# Editing a minibinder against a LuxR family regulator

The starting design was a 77-residue minibinder whose three helices lay against a mostly helical surface of its target, a LuxR family transcriptional regulator from Bacteroidota.

Target sequence: MNKIDKKQLKAEFLDSKPLMGVLTIYNRVENKTYIADSLNLTALSNRIRFMLNMGQFDNKNLQADWNQLGEGNFLFENAVIIPFENDKIIDYKRVVHHAATELKSKVSETTSIY

Starting design: SEEELSEEEKTYYFDKGLELYFEIKKEGKNNPELIKRARRAIIIALKSGLGDKIMGKKVYEELLKMLEELEELEEQQ

This is the structural model for those sequences.
């Protein structure tokens, strides 16, 4: 991998089509859920896992439970997927934020929120 | 047109590196094509300097550890 073609790298970036919506991370031991919205759900999920594994995630309660219980006790789920609509101009940042707020309200009825 | 990657393009390769790395860990076995793609994305992220602006020294060191792990897996082929 010594030859990096920047033209190809830029083309690969332009072809990406990330999923957007709401991520949940469910702690099945403590019955707690972390909820976050994103325009790129896969990236969010992986960044959170990366930061948790390093001990550097900014939600201290989730970080502590991750350290104590281990990754295998957490379920990562794309709980809401917002479809992309080619023919419309949509404020997707607002849409995914609203979806996360609604989900958080529902989930908090039965589950602690991180 | 530009020789340097934009911040968005750098972020894409950082995220792709993480995605492929965690896919390899989930499979629990050595997949040579996934390992090759993961190493490529992580090397691009390290060379682009994204860790200097956003992620800091600990993130940069963790990416290096991940790259070393992938190289060891590749050698077990």
């Amino acid at each position: 991998m010594n030859k990096i073609d920047k033209k190809q790298l830029k083309a690969e970036f332009l072809d990406s089509k990330p999923l957007m919506g709401v991520l949940t991370i469910y702690n099945r031991v403590e019955n707690k859920t972390y909820i976050a919205d994103s325009l790129n759900l896969t990236a969010l999920s992986n960044r959170i896992r990366f930061m948790l594994n390093m001990g550097q995630f900014d939600n201290k309660n989730l970080q502590a439970d991750w350290n104590q219980l281990g990754e295998g006790n957490f379920l990562f789920e794309n709980a809401v997927i917002i479809p992309f609509e080619n023919d419309k101009i949509i404020d997707y940042k607002r849409v995914v934020h609203h979806a996360a707020t609604e989900l958080k309200s529902k989930v908090s009825e039965t589950t602690s929120i991180y | 047109s530009e020789e340097e990657l934009s911040e968005e393009e750098k972020t894409y390769y950082f995220d792709k590196g993480l995605e492929l790395y965690f896919e390899i860990k989930k499979e629990g076995k050595n997949n040579p094509e996934l390992i090759k793609r993961a190493r490529r994305a992580i090397i691009i992220a390290l060379k682009s300097g994204l860790g200097d602006k956003i992620m800091g020294k600990k993130v940069y060191e963790e990416l290096l550890k991940m790259l070393e792990e992938l190289e060891e897996l590749e050698e077990q082929q």

Binder helix 1 spanned two patches on the target. Its early residues met target L9, K10, E12 and F13, while its later ones met the stretch from target T42 to F50. Helix 2 sat beside target M1, L9 and E12, and helix 3 covered target F50 and M54.

All structures and outcomes here came from computational prediction, and no binding was measured. Each variant was made from the best design so far, and its edits were carried forward only if it improved on that design.

## V59P

Binder V59, in helix 3, rested against target F50 and was changed to proline. Compared with the starting design, predicted binding was stronger, and V59P was carried forward.

The proline touched both F50 and M54 of the target, although binder F22 lost its contact with target F50. Proline often disrupts helices, but here its compact, rigid ring may have suited the nonpolar surface.

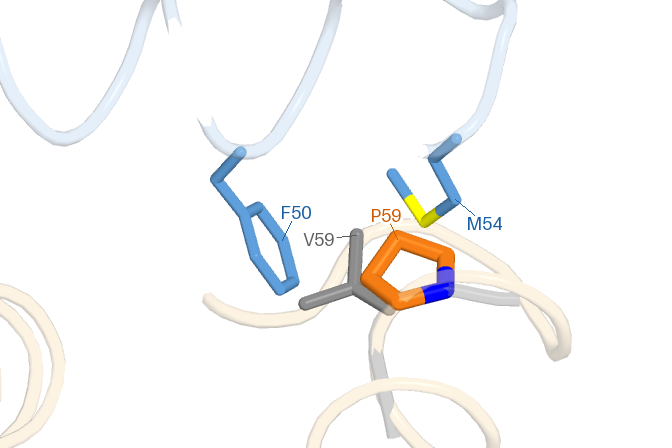
Close-up of V59P, with the old side chain in gray, the new one in orange, and target F50 and M54 in blue. Dashes in these pictures mark polar contacts in a single prediction; the text follows the consensus of the predictions, so the two can differ.

## Y12I and L20Y

Both edits lay in binder helix 1, where Y12 touched target E12, F13 and S16, and L20 had no consistent partner. The sequence containing them was predicted to bind more tightly, and it became the best design so far, carrying V59P, Y12I and L20Y.

The binder settled into a different position. Its I12 and K16 lay against target F13, which its E8 and E9 left, and its Y20 grazed target L9 and E12. The gain may have come from this reseating, and neither edit could be credited alone.

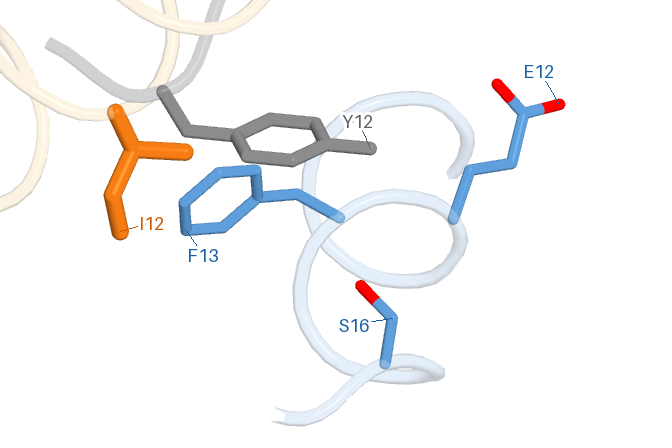
Close-up of Y12I with target E12, F13 and S16.

## F22Y

This edit added a hydroxyl to binder F22, a helix 1 residue lying against target N46 and R49. Predicted binding was impaired, so phenylalanine stayed.

The tyrosine kept both contacts and formed a hydrogen bond to the backbone of target F50. A hydroxyl must shed water to enter an interface, and the new bond may not have repaid that cost.

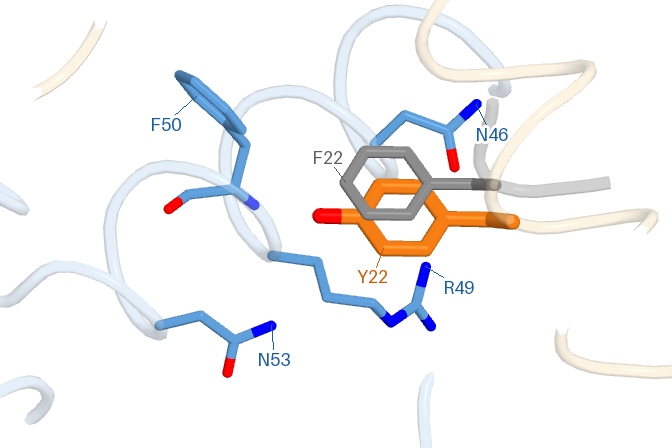
Close-up of F22Y with target N46, R49, F50 and N53.

## K16I and K58R

Binder K16 in helix 1 leaned on target F13, and binder K58 in helix 3 touched target Q56. With both edits in place, the target was predicted to be engaged worse than by the best design so far.

The isoleucine met target L9 and F13, and the arginine hydrogen-bonded to the backbone of target M54. However, the binder moved, and its L18, F22 and M66 lost contact with target R47, R49 and F50, respectively. Those losses may have outweighed the local gains.

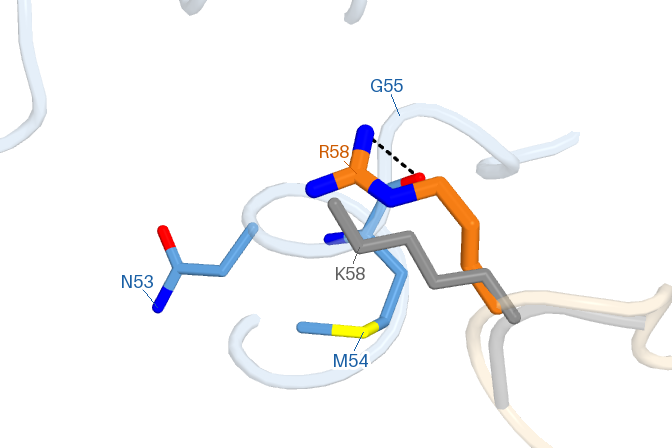
Close-up of K58R with target N53, M54 and G55, the old binder overlaid on the new pose.

## E19T and K47S

Binder E19 in helix 1 rested on target T42, while binder K47 in helix 2 only brushed target M1. Against the best design so far, the pair gave weaker predicted binding.

The threonine hydrogen-bonded to target N46 instead, and the serine found no lasting partner. Binder F14 also parted from target R47. The shorter side chains may have lacked useful reach, though this variant could not separate their effects.

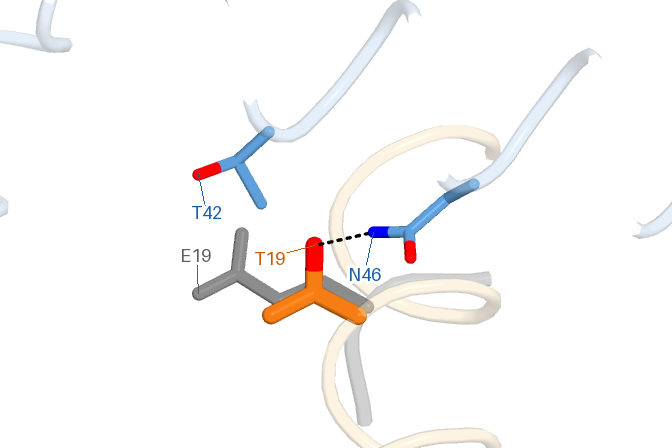
Close-up of E19T with target T42 and N46.

## T11L

Binder T11, in helix 1, made only glancing contact with target R47. The sequence with leucine there was predicted to bind more loosely.

Leucine engaged that arginine no more than threonine had. Elsewhere, binder F14 lost target R47, while new contacts included a salt bridge from binder E9 to target K6. These mixed changes did not clearly explain the result.

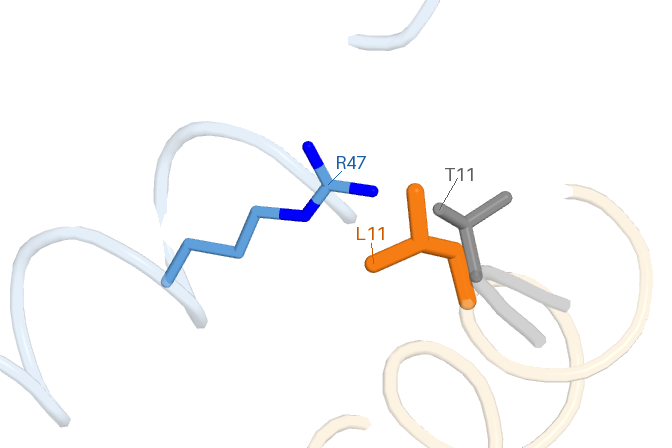
Close-up of T11L with target R47.

## I12E and R40M

Binder I12 in helix 1 sat against target F13, and binder R40 in helix 2 formed a salt bridge with target E12. Modelled binding suffered under the two edits.

The new glutamate touched target L14, while the methionine took up contact with target F13. The salt bridge was gone, as was the contact between binder F14 and target R47. Removing a charge pair and putting a charge beside nonpolar residues were both plausible costs.

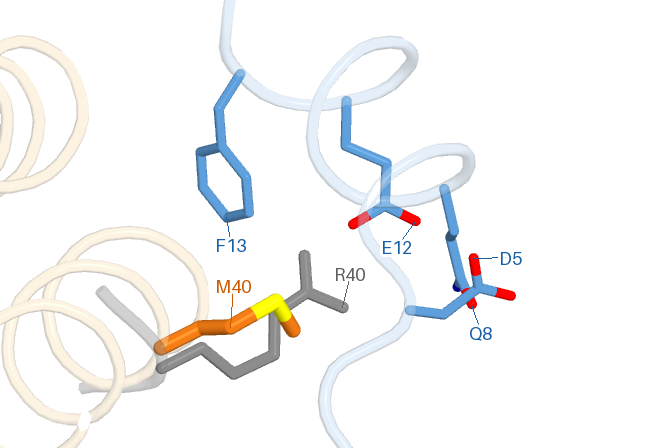
Close-up of R40M with target D5, Q8, E12 and F13.

## R40Y and P59A

This variant replaced binder R40, the partner of target E12, and binder P59, which touched target F50 and M54. With both edits in place, the target was predicted to be engaged about as well as by the best design so far. Neither was carried forward.

The tyrosine lay across target K6, L9 and F13, and alanine kept the proline's partners. Binder R37 took over the salt bridge to target E12, which may have cushioned the loss of the original arginine.

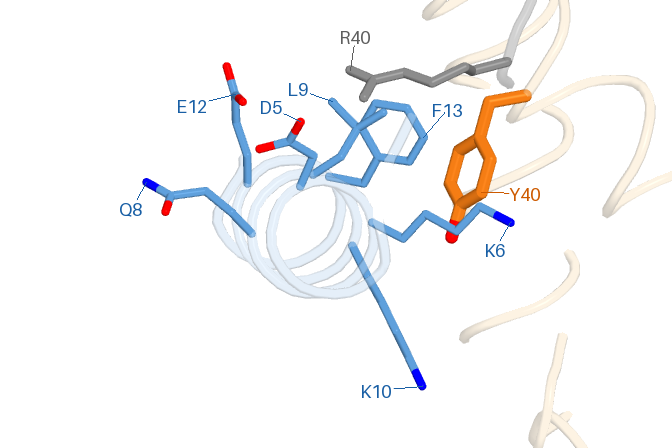
Close-up of R40Y with target residues including K6, L9, E12 and F13.

## E9A and A41G

Binder E9 in helix 1 formed a salt bridge with target K10, and binder A41 in helix 2 touched target L9. Relative to the best design so far, trimming both side chains gave weaker computed binding.

The new alanine only skimmed target L9, and the glycine scarcely reached target F13. Either lost interaction could have mattered, and glycine's flexibility may also have made helix 2 less stable.

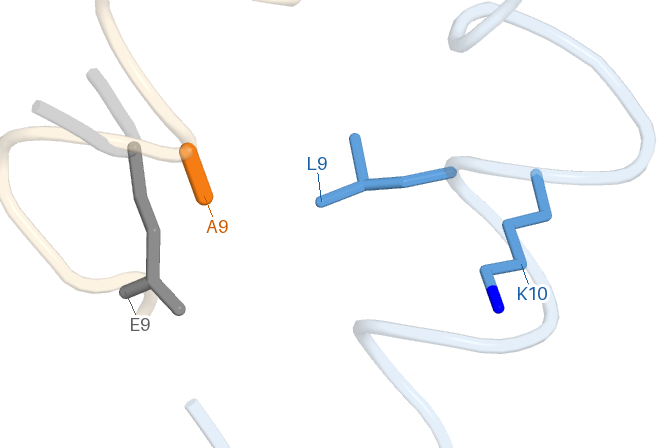
Close-up of E9A with target L9 and K10.

## E19D and P59T

Binder E19 lay against target T42, and binder P59 against target F50 and M54. The sequence containing aspartate and threonine at these positions was predicted to hold the target more loosely.

Threonine retained the proline's partners, but aspartate made only faint contact with target T42 and N46. Aspartate keeps glutamate's charge with one less methylene, so lost reach was a possible cause, as was threonine's hydroxyl beside a nonpolar patch.

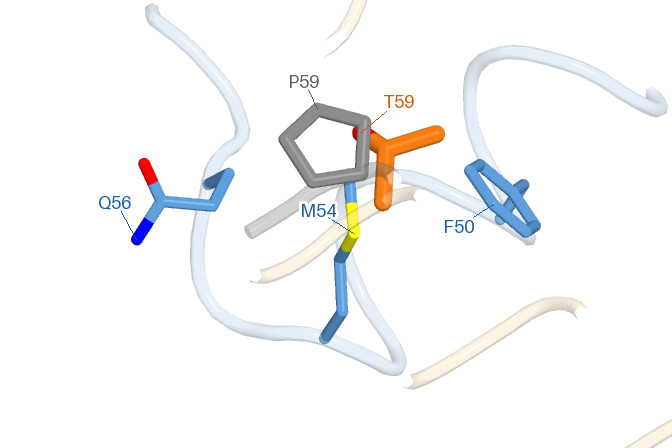
Close-up of P59T with target F50, M54 and Q56.

## A41F

This edit put a large aromatic ring in place of binder A41, which touched target L9 from helix 2. Predicted binding was preserved at about the same level, and alanine was retained.

The binder changed its seating, leaving the phenylalanine in light contact with target L9 and E12 and bringing binder I12 onto target L9. The interface seemed to accommodate the bulk without profiting from it.

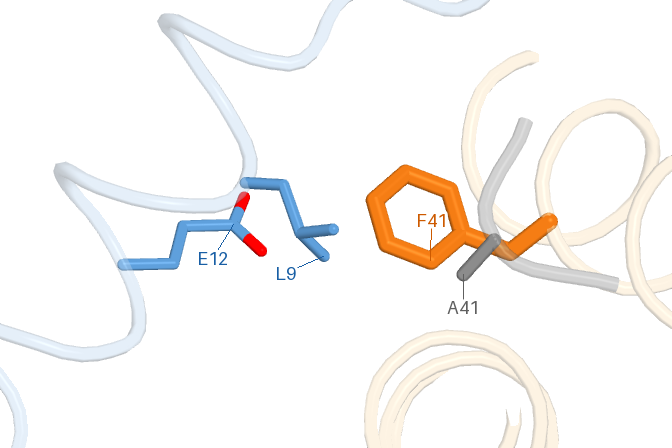
Close-up of A41F with target L9 and E12.

## K16E and P59Q

One edit reversed the charge of binder K16, beside target F13. The other put a longer, polar side chain at binder P59, beside target F50 and M54. With both in place, predicted engagement of the target was far worse than for the best design so far.

The binder could not be placed reliably, so there were no contacts to interpret. Both new residues might have been poor partners for nonpolar surfaces, but that remained a guess.

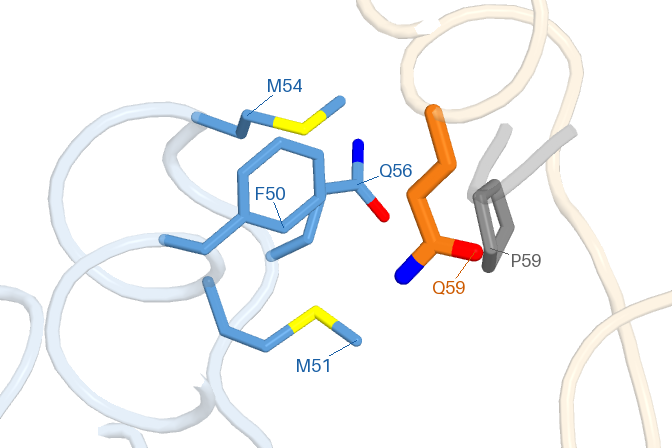
Close-up of P59Q with target F50, M51, M54 and Q56.

## Y20W and A41F

Binder Y20 lightly touched target L9 and E12, and binder A41 sat against target L9. Compared with the best design so far, enlarging both gave weaker predicted binding.

The tryptophan only grazed target E12, the phenylalanine rested on target L9, and binder F14 lost target R47. Since A41F alone had been about neutral, the likely cause was the tryptophan, either by itself or through crowding between the two rings.

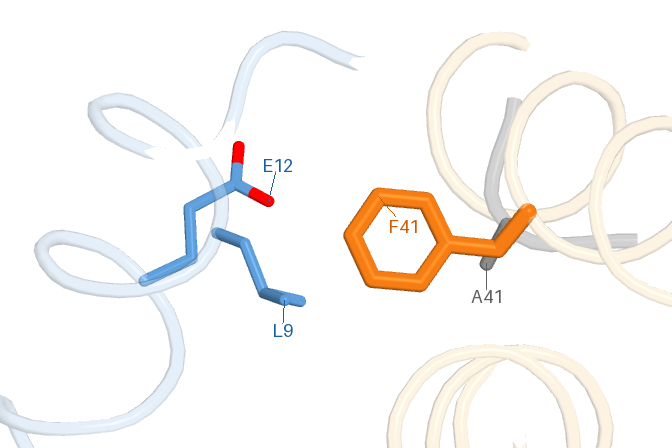
Close-up of A41F with target L9 and E12.

## F14L and P59G

Binder F14 in helix 1 touched target R47 and F50, while binder P59 met target F50 and M54 from helix 3. The sequence containing both edits was predicted to bind less tightly.

Leucine made no persistent contact with the target, and glycine hardly touched the proline's former partners. Both edits withdrew nonpolar surface from target F50, which probably explained the decline, although their shares were unknown.

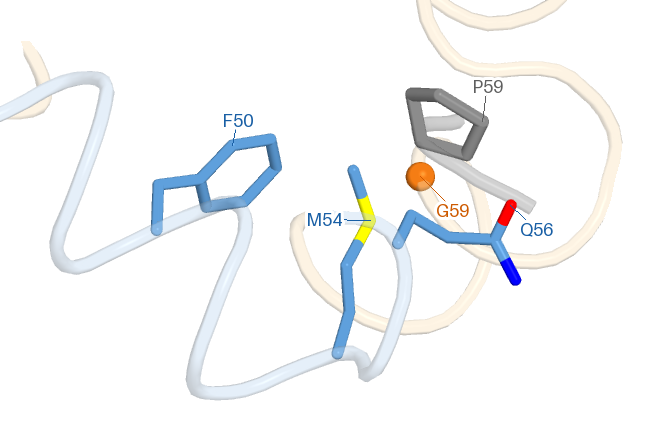
Close-up of P59G with target F50, M54 and Q56.

## E19T

Here binder E19, the neighbor of target T42, became threonine with no accompanying edit. Computed binding to the target was impaired.

Threonine again hydrogen-bonded to target N46. The salt bridge between binder E9 and target K10 disappeared, and binder E33 came near the like-charged target E12. This edit was thus unfavorable even without K47S. Together with the aspartate variant, it suggested that glutamate's length helped seat helix 1.

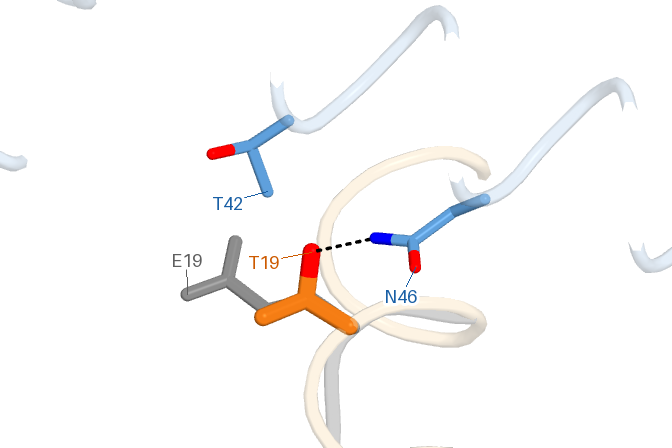
Close-up of E19T with target T42 and N46.

## K16M and A41V

Binder K16 touched target F13, binder A41 touched target L9, and both became more hydrophobic. With these edits in place, the target was predicted to be held less well than by the best design so far.

Methionine reached target L9, K10 and F13, and valine kept target L9. Meanwhile, binder L18, F22 and K58 let go of target R47, R49 and Q56, respectively. As in the variant containing K16I, gains around target F13 seemed to come at the expense of the other patch.

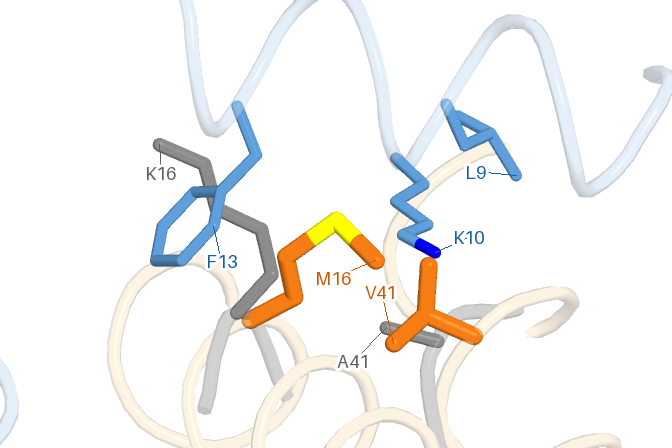
Close-up of K16M and A41V with target L9, K10 and F13.

## E9D and Y20K

Binder E9 was paired with target K10, and binder Y20 brushed target L9 and E12. Against the best design so far, the two edits gave far weaker predicted binding.

Aspartate kept the salt bridge, lysine had no stable target partner, and binder F14 lost target R47. These modest changes did not account for so large a drop. The tyrosine may have mattered more than its light contacts implied, but it was never edited alone.

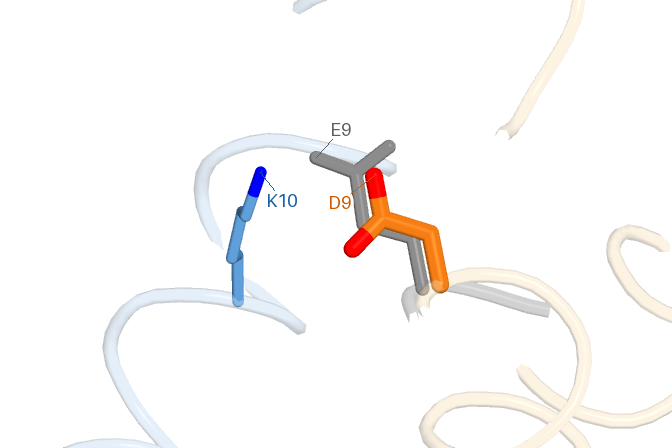
Close-up of E9D with target K10.

## Y13R

Binder Y13, in helix 1, nestled against target K6, L9 and K10 and hydrogen-bonded to the backbone of target K6. The sequence with arginine there was predicted to bind far more loosely.

Arginine found no steady hold, and the binder moved, making new contacts around target F50 and M51. Binder E9, F14 and E19 lost target K10, F50 and T42, respectively. The tyrosine had probably anchored helix 1, whereas a positive charge would be poorly suited to a site flanked by lysines.

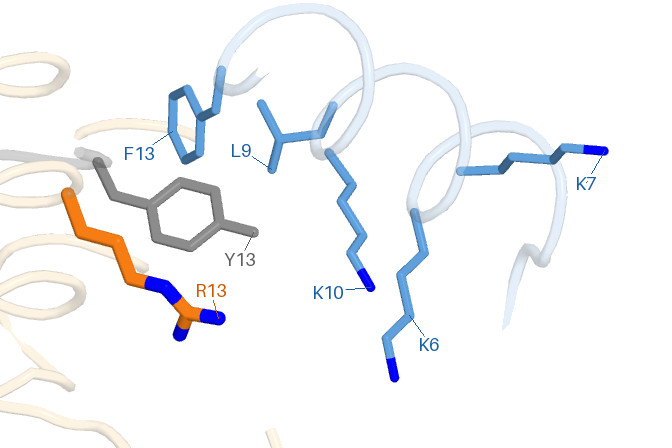
Close-up of Y13R with target K6, K7, L9, K10 and F13.

## E9Y

This edit exchanged binder E9, the salt-bridge partner of target K10, for an uncharged aromatic residue. Predicted binding was impaired, and glutamate stayed.

The tyrosine lay against target K6 and K10 but could not form the salt bridge. Contact with these lysines apparently did not make up for the lost charge attraction.

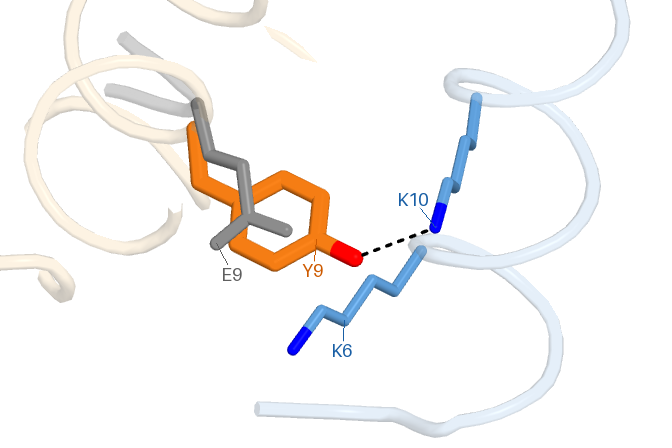
Close-up of E9Y with target K6 and K10.

## The final design and what this target wants

The best design overall came from the second variant and carried Y12I, L20Y and V59P. It was predicted to bind better than the starting design, and its interface was modelled with confidence.

Final design: SEEELSEEEKTIYFDKGLEYYFEIKKEGKNNPELIKRARRAIIIALKSGLGDKIMGKKPYEELLKMLEELEELEEQQ

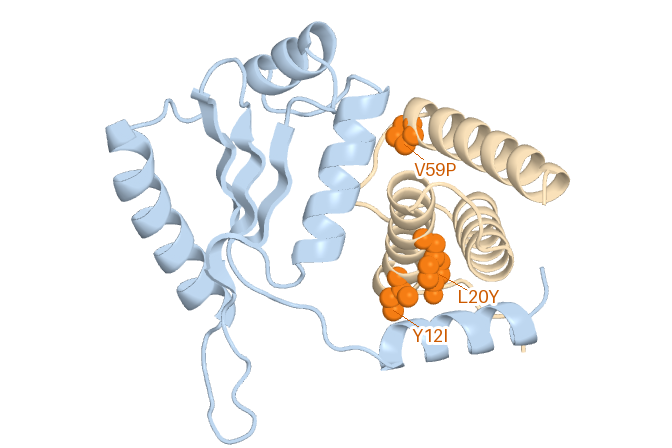
The whole final complex, with the target in pale blue, the binder in pale orange, and the side chains changed by Y12I, L20Y and V59P as orange spheres.

The predictions favored a binder that held both target patches at once. At the patch spanning target K6 to F13, single edits supported tyrosine at binder position 13, with its ring contacts and backbone hydrogen bond, and glutamate at binder position 9, opposite target K10. Binder I12 and Y20 were favored as a pair. Binder R40 supplied a salt bridge to target E12, though its replacement was tolerated in a variant where binder R37 filled that role.

Around target F50 and M54, the favored design offered a largely nonpolar surface built from binder F14, L18, P59, L63 and M66. Binder position 59 did best with a compact nonpolar residue: proline improved on valine, and alanine was tolerated alongside R40Y. Nearby, the predictions preferred glutamate to threonine at binder position 19 and phenylalanine to tyrosine at 22. Binder D15 paired with target R47, but like binder L18, L63 and M66, it was never edited.

The predictions argued most directly against arginine at binder position 13, and strongly against the pairs K16E with P59Q and E9D with Y20K. Every variant that replaced binder K16 or Y20 fared worse, although each carried a second edit. Added bulk or a new hydrogen bond was not enough to improve predicted binding, and gaining contacts on one patch while loosening the other was disfavored.